# Fitting a minibinder to an archaeal KH domain protein

A leucine at the start of a target helix lies where the binder's second and third helices come together. The target is a KH domain protein from Euryarchaeota, and the binder has 66 residues. All structures and binding effects here are computed, not measured.

Target sequence: MEEYMETHVKIPLERIGVVIGKNGEVKKLMEEMGGVELKIGGEDGDVLIKYEAGDLNFLKVKDVLYAIGRGFSPERAIKLFEDDMLMCDTITLTKMTKHDMQRIKGRIIGRDGKMREYMENVTGTMISVYGKTISMIGYPEEINSVKKAIEMLIDGSPHETVYRYLDKEKIKLRRTDLVSQNK

Starting binder: NEEYYRRARELENLEELQAFFRYVKYEFYYILKELGDPLRQEEVKRALREVMERLLIIFQEEMRAR

In silico complex, binder last:
């Protein structure tokens, strides 16, 4: 006898179209991969997940929905289904003015996106700056490296100092590759 | 793994379970890093999934009992 349970994820209303996708493709993919039923509230951004008790995959669906809500494309977010070791983690910007928040977000992205691009390339992560949050998809150690770099940027470290930190992390992370690869 | 199962019985809500899963993934990640053999790495990934599935079942059973 199957038992069904429900949980909710709140998605910014402006992201609901992305969650559904063209012709409902993204919603259908999540339902198929997760073995869940999704009910999407068009007025309030509430997504109801109906799932079987004991089935783990609804948690991956929650993570994917959350990641899309934090600005990741569906293509990037869906990678959380592909590898159980991938995590999504989030830094929330609090205790600051709107002006300071925008300034800090600008430092994290960097001129022409160069700082964010460098963090992604060095650590093998995906990074999204959206609203009040900086979200990261990656393996645990790589996420910790990015979180440290972001904290340095929030604390006002010069970009040169952050680049030097990332250069050292690059060496460390190469030595600890998660999957054996022919190099 | 008995320690993981014991801790899962103490969790109070889904948010705590998700935080605990991040901790468990971190520990399995370290085991995986130390292995150079792809076959052994795949065994660790399967073990992680099995542990997480068991933790979810234990959590859901404890929630029903309360």
């Amino acid at each position: 006898m199957e038992e069904y349970m429900e949980t909710h994820v709140k998605i910014p209303l402006e992201r609901i179209g992305v969650v559904i996708g063209k012709n409902g493709e993204v919603k259908k993919l999540m339902e198929e991969m997760g073995g869940v039923e999704l009910k999407i509230g068009g007025e309030d951004g509430d997504v109801l997940i109906k799932y079987e008790a004991g089935d783990l995959n609804f948690l991956k669906v929650k993570d994917v929905l959350y990641a899309i809500g934090r600005g990741f494309s569906p293509e990037r977010a869906i990678k959380l289904f592909e590898d159980d070791m991938l995590m999504c983690d989030t830094i929330t910007l609090t205790k600051m003015t709107k002006h300071d928040m925008q300034r800090i977000k600008g430092r994290i992205i960097g001129r022409d996106g160069k700082m964010r691009e460098y963090m992604e390339n060095v650590t093998g992560t995906m990074i999204s700056v959206y609203g009040k949050t900086i979200s990261m998809i990656g393996y645990p150690e790589e996420i910790n490296s990015v979180k440290k770099a972001i904290e340095m940027l929030i604390d006002g470290s010069p970009h040169e100092t952050v680049y030097r930190y990332l250069d050292k992390e690059k060496i460390k992370l190469r030595r600890t590759d998660l999957v054996s690869q022919n190099k | 793994n008995e320690e993981y199962y014991r801790r899962a019985r103490e969790l109070e809500n889904l948010e705590e379970l998700q935080a605990f899963f991040r901790y468990v993934k971190y520990e399995f990640y370290y085991i995986l890093k130390e292995l150079g053999d792809p076959l052994r790495q795949e065994e660790v990934k399967r073990a992680l999934r099995e542990v997480m599935e068991r933790l979810l079942i234990i959590f859901q059973e404890e929630m029903r009992a309360r």

Each candidate is made from and compared with the baseline, the best design so far.

## Y29F and P38A

Problem: Binder Tyr29 rests against target Tyr139, Pro140 and Glu141; binder Pro38 has no steady contact. Do Y29F and P38A tend to improve or spoil binding?

Solution: Neither, by prediction, so the baseline stays. Phe29 keeps those contacts and adds target Met85 and Thr176, suggesting the hydroxyl is dispensable.

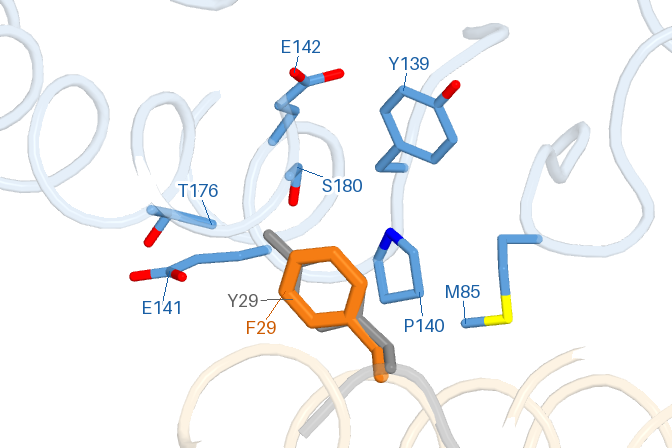
Y29F near target Met85, Tyr139, Pro140 and Glu141, with the old side chain gray, the new orange and target residues blue. Here and below, any dashes link polar atoms that lie close in one sampled model; only those that persist from model to model count as bonds in the text.

## L48Q

Problem: Binder Leu48 lies against target Met85. True or false: L48Q would favor binding.

Solution: False; it is predicted to disfavor binding. Gln48 still reaches the methionine, but a polar amide probably suits that greasy neighbor less.

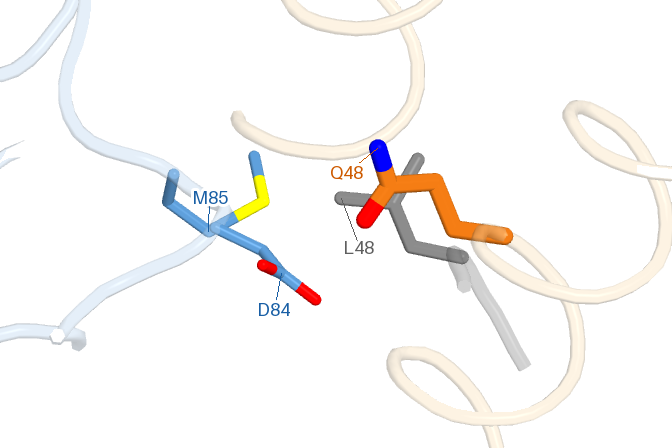
L48Q beside target Asp84 and Met85.

## Q41M and R49N

Problem: Binder Gln41 grazes target Leu178 and Val179. Binder Arg49 hydrogen-bonds to target Asn57 and salt-bridges Asp84, near the like-charged Lys60. Would Q41M and R49N hurt binding?

Solution: No real effect is predicted. Asn49 only brushes the target, but a new salt bridge from binder Lys45 to target Asp83 may compensate.

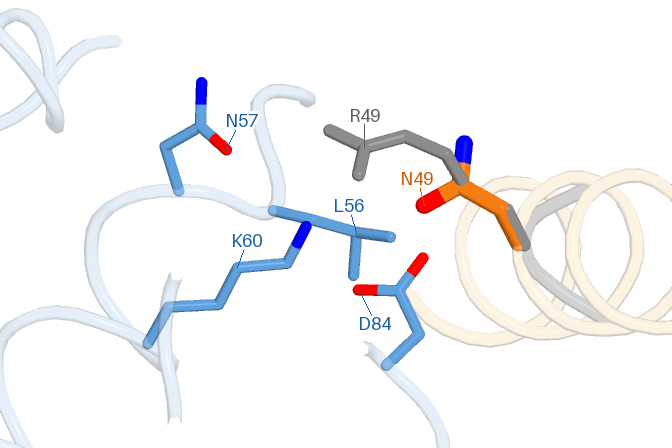
R49N near target Asn57, Lys60 and Asp84.

## K25A

Problem: Binder Lys25 hydrogen-bonds to the backbone of target Asp84 and Leu86 and leans on Met87. Does K25A improve or spoil binding?

Solution: It improves predicted binding and becomes the baseline. Ala25 hardly reaches target Met87, while binder Tyr29 gains target Met85 and binder Arg49 gains target Leu56, losing its closeness to Lys60. Removing the long lysine may let its neighbors settle better.

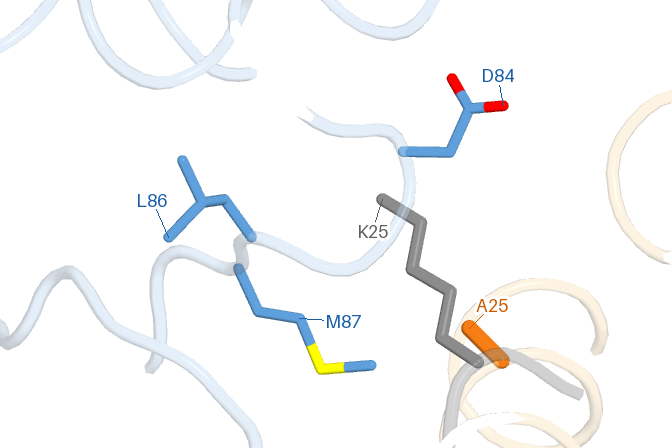
K25A near target Asp84, Leu86 and Met87.

## R22A and K45T

Problem: Binder Arg22 now skims target Met87, and binder Lys45 skims target Asp83 and Met85. True or false: R22A with K45T would favor binding.

Solution: False; predicted binding is far worse, and the binder cannot be placed reliably. Losing positive charges near target aspartates may matter, though neither substitution is isolated.

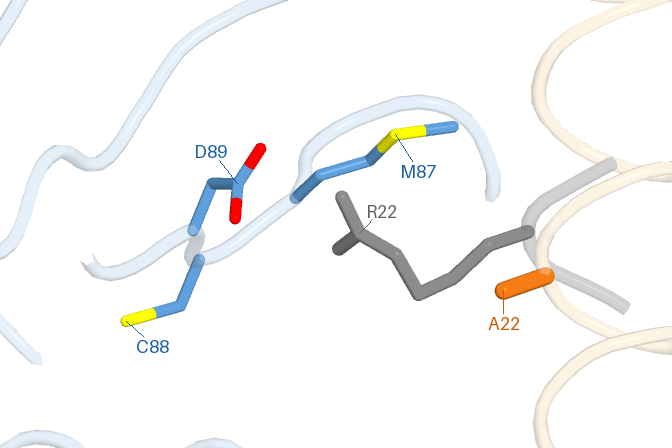
R22A laid onto the earlier pose, near target Met87, Cys88 and Asp89.

## R49L

Problem: Binder Arg49 touches target Leu56, hydrogen-bonds to Asn57 and salt-bridges Asp84. Would R49L hurt binding?

Solution: Yes, it is predicted to hurt greatly. Leu49 merely presses on target Asp84. Since asparagine is tolerated in an earlier pair, the likely trouble is hydrocarbon against a charged group.

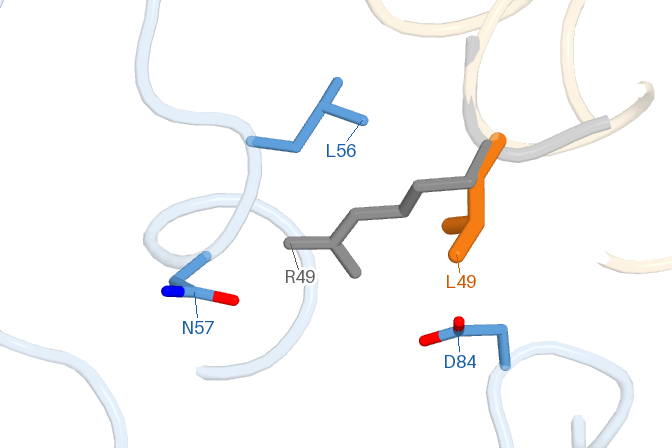
R49L near target Leu56, Asn57 and Asp84.

## Y26T and E34A

Problem: Binder Tyr26 sits on target Pro140; binder Glu34 has no lasting contact. Do Y26T and E34A improve or spoil binding?

Solution: They improve predicted binding, and both join the baseline. Thr26 keeps the proline contact, while binder Arg22 and Lys45 gain salt bridges to target Asp63 and Asp83, respectively. Less bulk or less negative charge could be responsible.

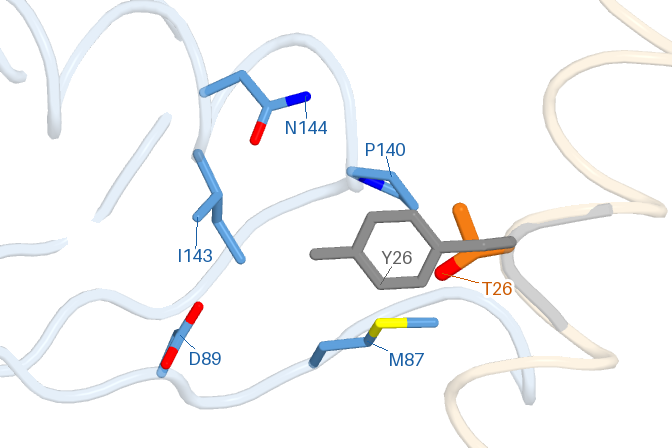
Y26T near target Met87, Pro140 and Asn144.

## G36F and M52L

Problem: Binder Gly36, in a loop, grazes target Leu178; binder Met52 lies against target Leu56 and Asp84. True or false: G36F with M52L would favor binding.

Solution: False; the pair strongly disfavors predicted binding, leaving no dependable pose. A bulky loop residue or a branched replacement for flexible methionine might disrupt the fit.

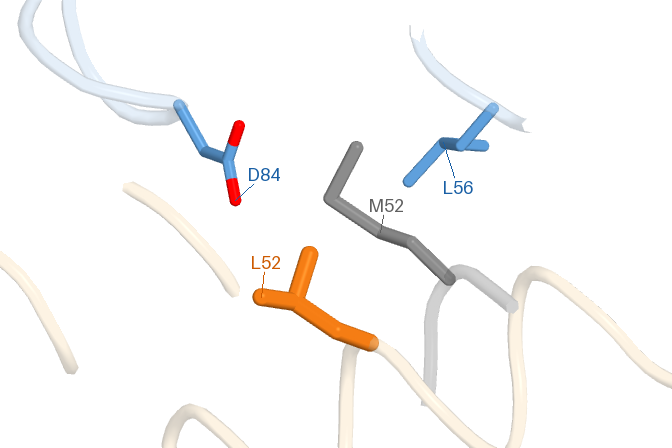
M52L laid onto the earlier pose, beside target Leu56 and Asp84.

## Q18E

Problem: Binder Gln18 contacts target Leu59 and Lys62. Would Q18E hurt binding?

Solution: No, little effect is expected. Glu18 keeps both contacts and adds a salt bridge to the lysine, whose benefit may be offset by the cost of shedding water.

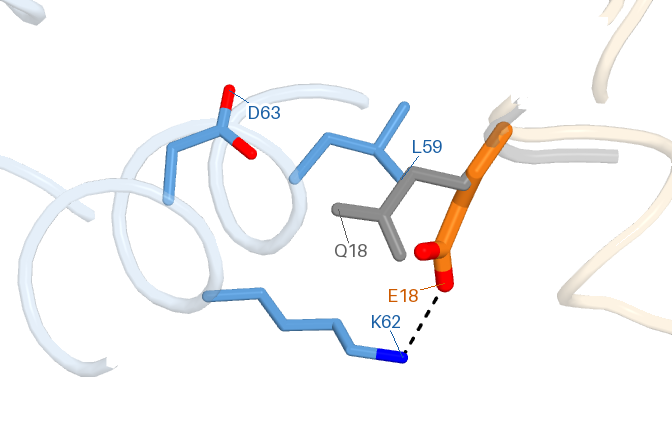
Q18E near target Leu59, Lys62 and Asp63.

## F21Y and F28Q

Problem: Binder Phe21 rests on target Leu56 and Leu59; binder Phe28 brushes target Met85. Do F21Y and F28Q improve or spoil binding?

Solution: They are predicted to do neither. Tyr21 retains only target Leu59, and Gln28 still brushes the methionine. Position 21's contact with target Leu56 appears expendable.

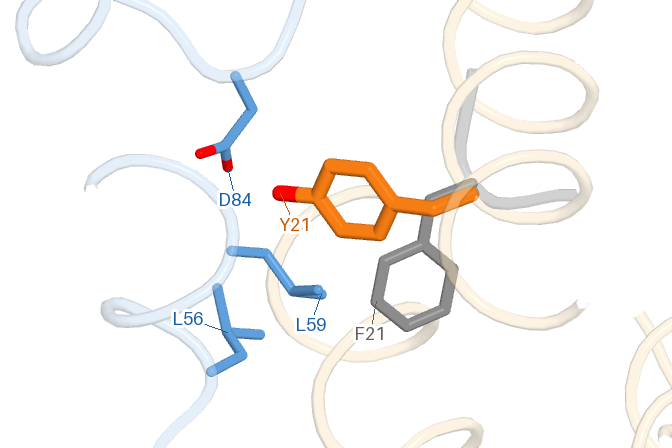
F21Y near target Leu56, Leu59 and Asp84.

## Y29W and K45Y

Problem: Binder Tyr29 nestles among target Met85, Tyr139, Pro140 and Glu141; binder Lys45 salt-bridges target Asp83. True or false: Y29W with K45Y would favor binding.

Solution: False; modelled binding is far worse. The binder shifts, putting Trp29 on target Leu56 and Tyr45 on target Leu59 and Asp63. The original arrangement may lack room for one or both rings.

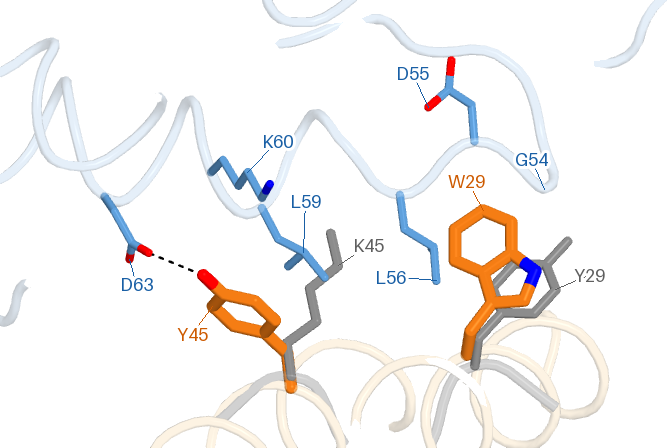
Y29W and K45Y near target Leu56, Leu59 and Asp63, with the old binder laid onto the new pose.

## F21I and G36P

Problem: Binder Phe21 contacts target Leu56 and Leu59; binder Gly36 skims target Leu178. Would F21I and G36P hurt binding?

Solution: No, they are actually predicted to help, and both enter the baseline. Ile21 only grazes those leucines, Pro36 grazes target Val179, and binder Arg22 and Lys45 lose their salt bridges. The contacts do not explain the gain; proline might stiffen the loop.

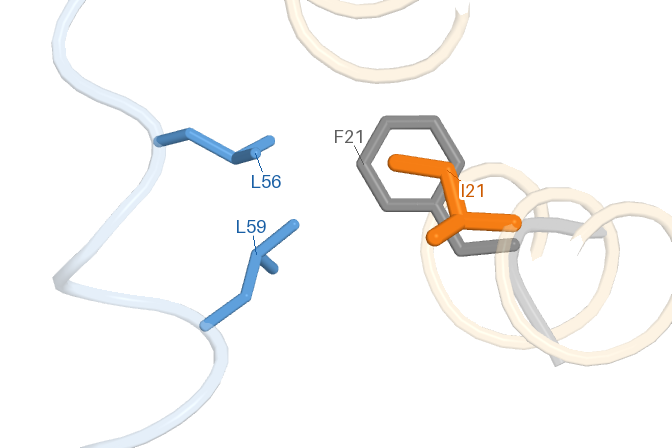
F21I beside target Leu56 and Leu59.

## E15H

Problem: Binder Glu15 lightly touches target Lys62. Does E15H tend to improve or spoil binding?

Solution: Neither, by prediction. His15 makes no steady contact, suggesting a peripheral position.

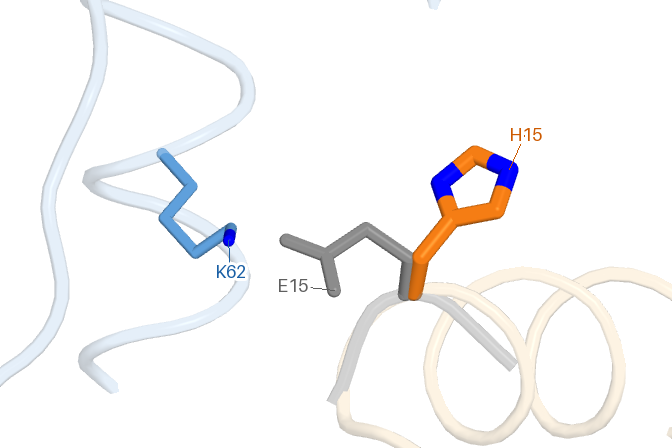
E15H near target Lys62.

## Y29L and R64K

Problem: Binder Tyr29 spans target Met85 and Tyr139 through Glu141; binder Arg64 salt-bridges target Glu3. True or false: Y29L with R64K would favor binding.

Solution: False; predicted binding worsens. Lys64 preserves the bridge, but Leu29 loses target Tyr139 and Glu141, and binder Tyr30 also loses that glutamate. The missing ring is the likelier cause.

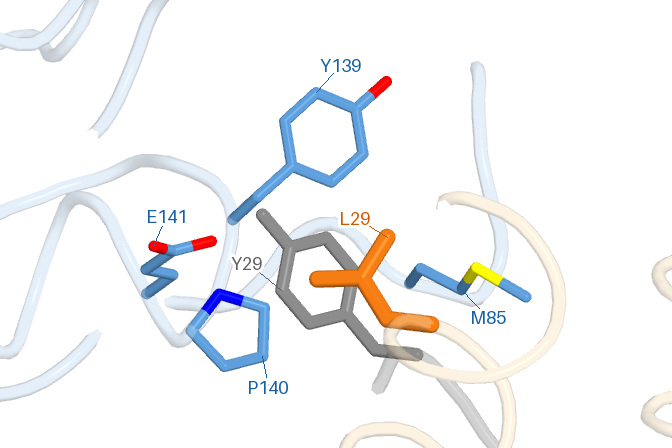
Y29L among target Met85, Tyr139, Pro140 and Glu141.

## K45G and L56R

Problem: Binder Lys45 brushes target Asp83 and Met85; binder Leu56 covers target Gly54, Asp55, Leu56 and Phe58. Would K45G and L56R hurt binding?

Solution: Yes, a large loss is predicted. Arg56 retains only target Leu56, and packing elsewhere thins. Charge on this largely nonpolar patch, a helix loosened by glycine, or both could contribute.

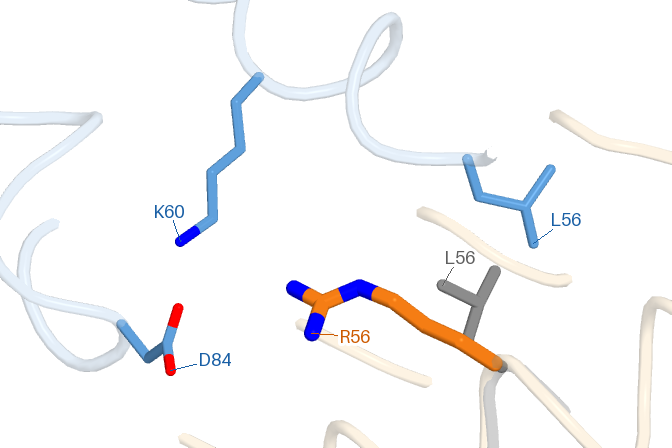
L56R near target Leu56, Lys60 and Asp84, with the old binder laid onto the new pose.

## L14Y and Y29H

Problem: Binder Leu14 meets target Thr7 and Phe58; binder Tyr29 meets target Met85 and Tyr139 through Glu141. Do L14Y and Y29H improve or spoil binding?

Solution: They are expected to spoil it. Tyr14 trades target Thr7 for a hydrogen bond to target Tyr51, and His29 loses target Glu141. Reduced packing at either position may outweigh the new bond.

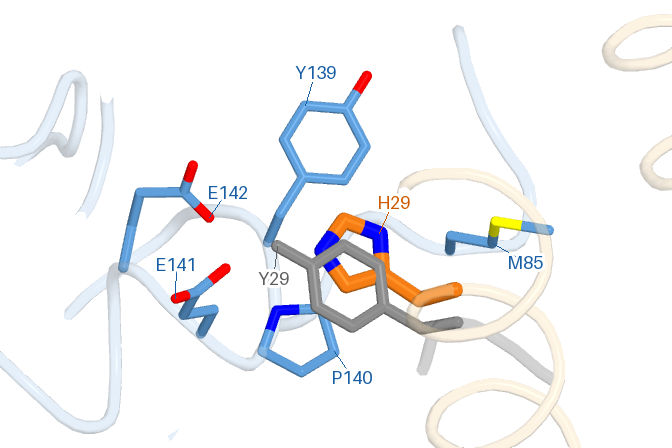
Y29H among target Met85, Tyr139, Pro140 and Glu141.

## T26Y and L48R

Problem: Binder Thr26 touches target Pro140, and binder Leu48 touches target Met85. True or false: T26Y with L48R would favor binding.

Solution: False; predicted binding falls sharply. Tyr26 keeps the proline, while Arg48 leaves the methionine and hydrogen-bonds to target Asp84's backbone. As with L48Q, losing a hydrophobic side chain probably hurts, though the restored tyrosine may contribute.

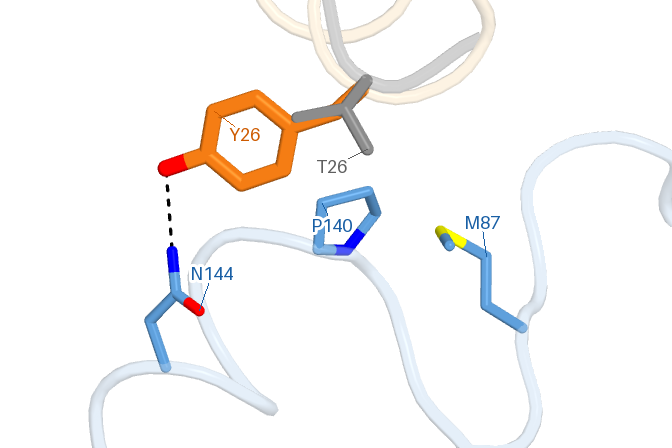
T26Y near target Met87, Pro140 and Asn144.

## L56V

Problem: Binder Leu56 lies across target Gly54, Asp55, Leu56 and Phe58. Would L56V hurt binding?

Solution: No real effect is predicted, so leucine stays. Val56 keeps target Gly54 and Leu56, suggesting a smaller hydrophobic group suffices.

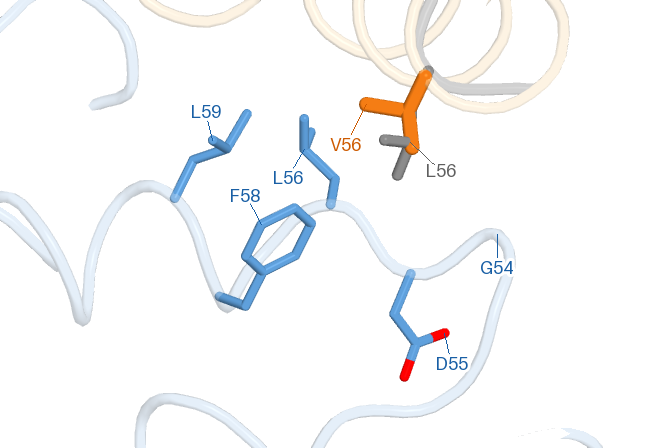
L56V near target Gly54, Asp55, Leu56 and Phe58.

## The resulting design

The best design carries F21I, K25A, Y26T, E34A and G36P. Its predicted binding ranks far above the start's, and its interface is modelled with confidence.

Final binder: NEEYYRRARELENLEELQAFIRYVATEFYYILKALPDPLRQEEVKRALREVMERLLIIFQEEMRAR

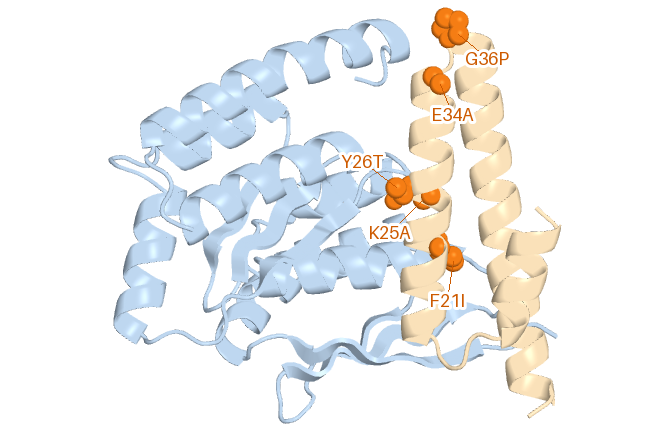
The final complex, with the target pale blue, the binder pale orange and substituted side chains as orange spheres.

## What this target wants

The predictions favor hydrophobic cover for target Met85 and the patch around target Leu56. On binder helix 3, that means leucine at 48 and leucine or valine at 56, with Met52 retained between them. On helix 2, they favor tyrosine or phenylalanine at 29, reaching from target Met85 to Glu141, and a small alanine at 25. Binder Thr26 with Ala34, and Ile21 with Pro36, are supported only as pairs.

Positive charges complement the target's acidic groups. In the final model, binder Arg22, Lys33, Arg49 and Arg64 pair with target Asp89, Glu141, Asp84 and Glu3, respectively. Position 49 appears to need a polar side chain.

The predictions argue against leucine at binder position 49 and polar residues at 48. Paired substitutions also caution against arginine at 56, against tryptophan, leucine or histidine at 29, and against combining R22A with K45T or G36F with M52L. An added salt bridge or hydrogen bond does not by itself promise better predicted binding.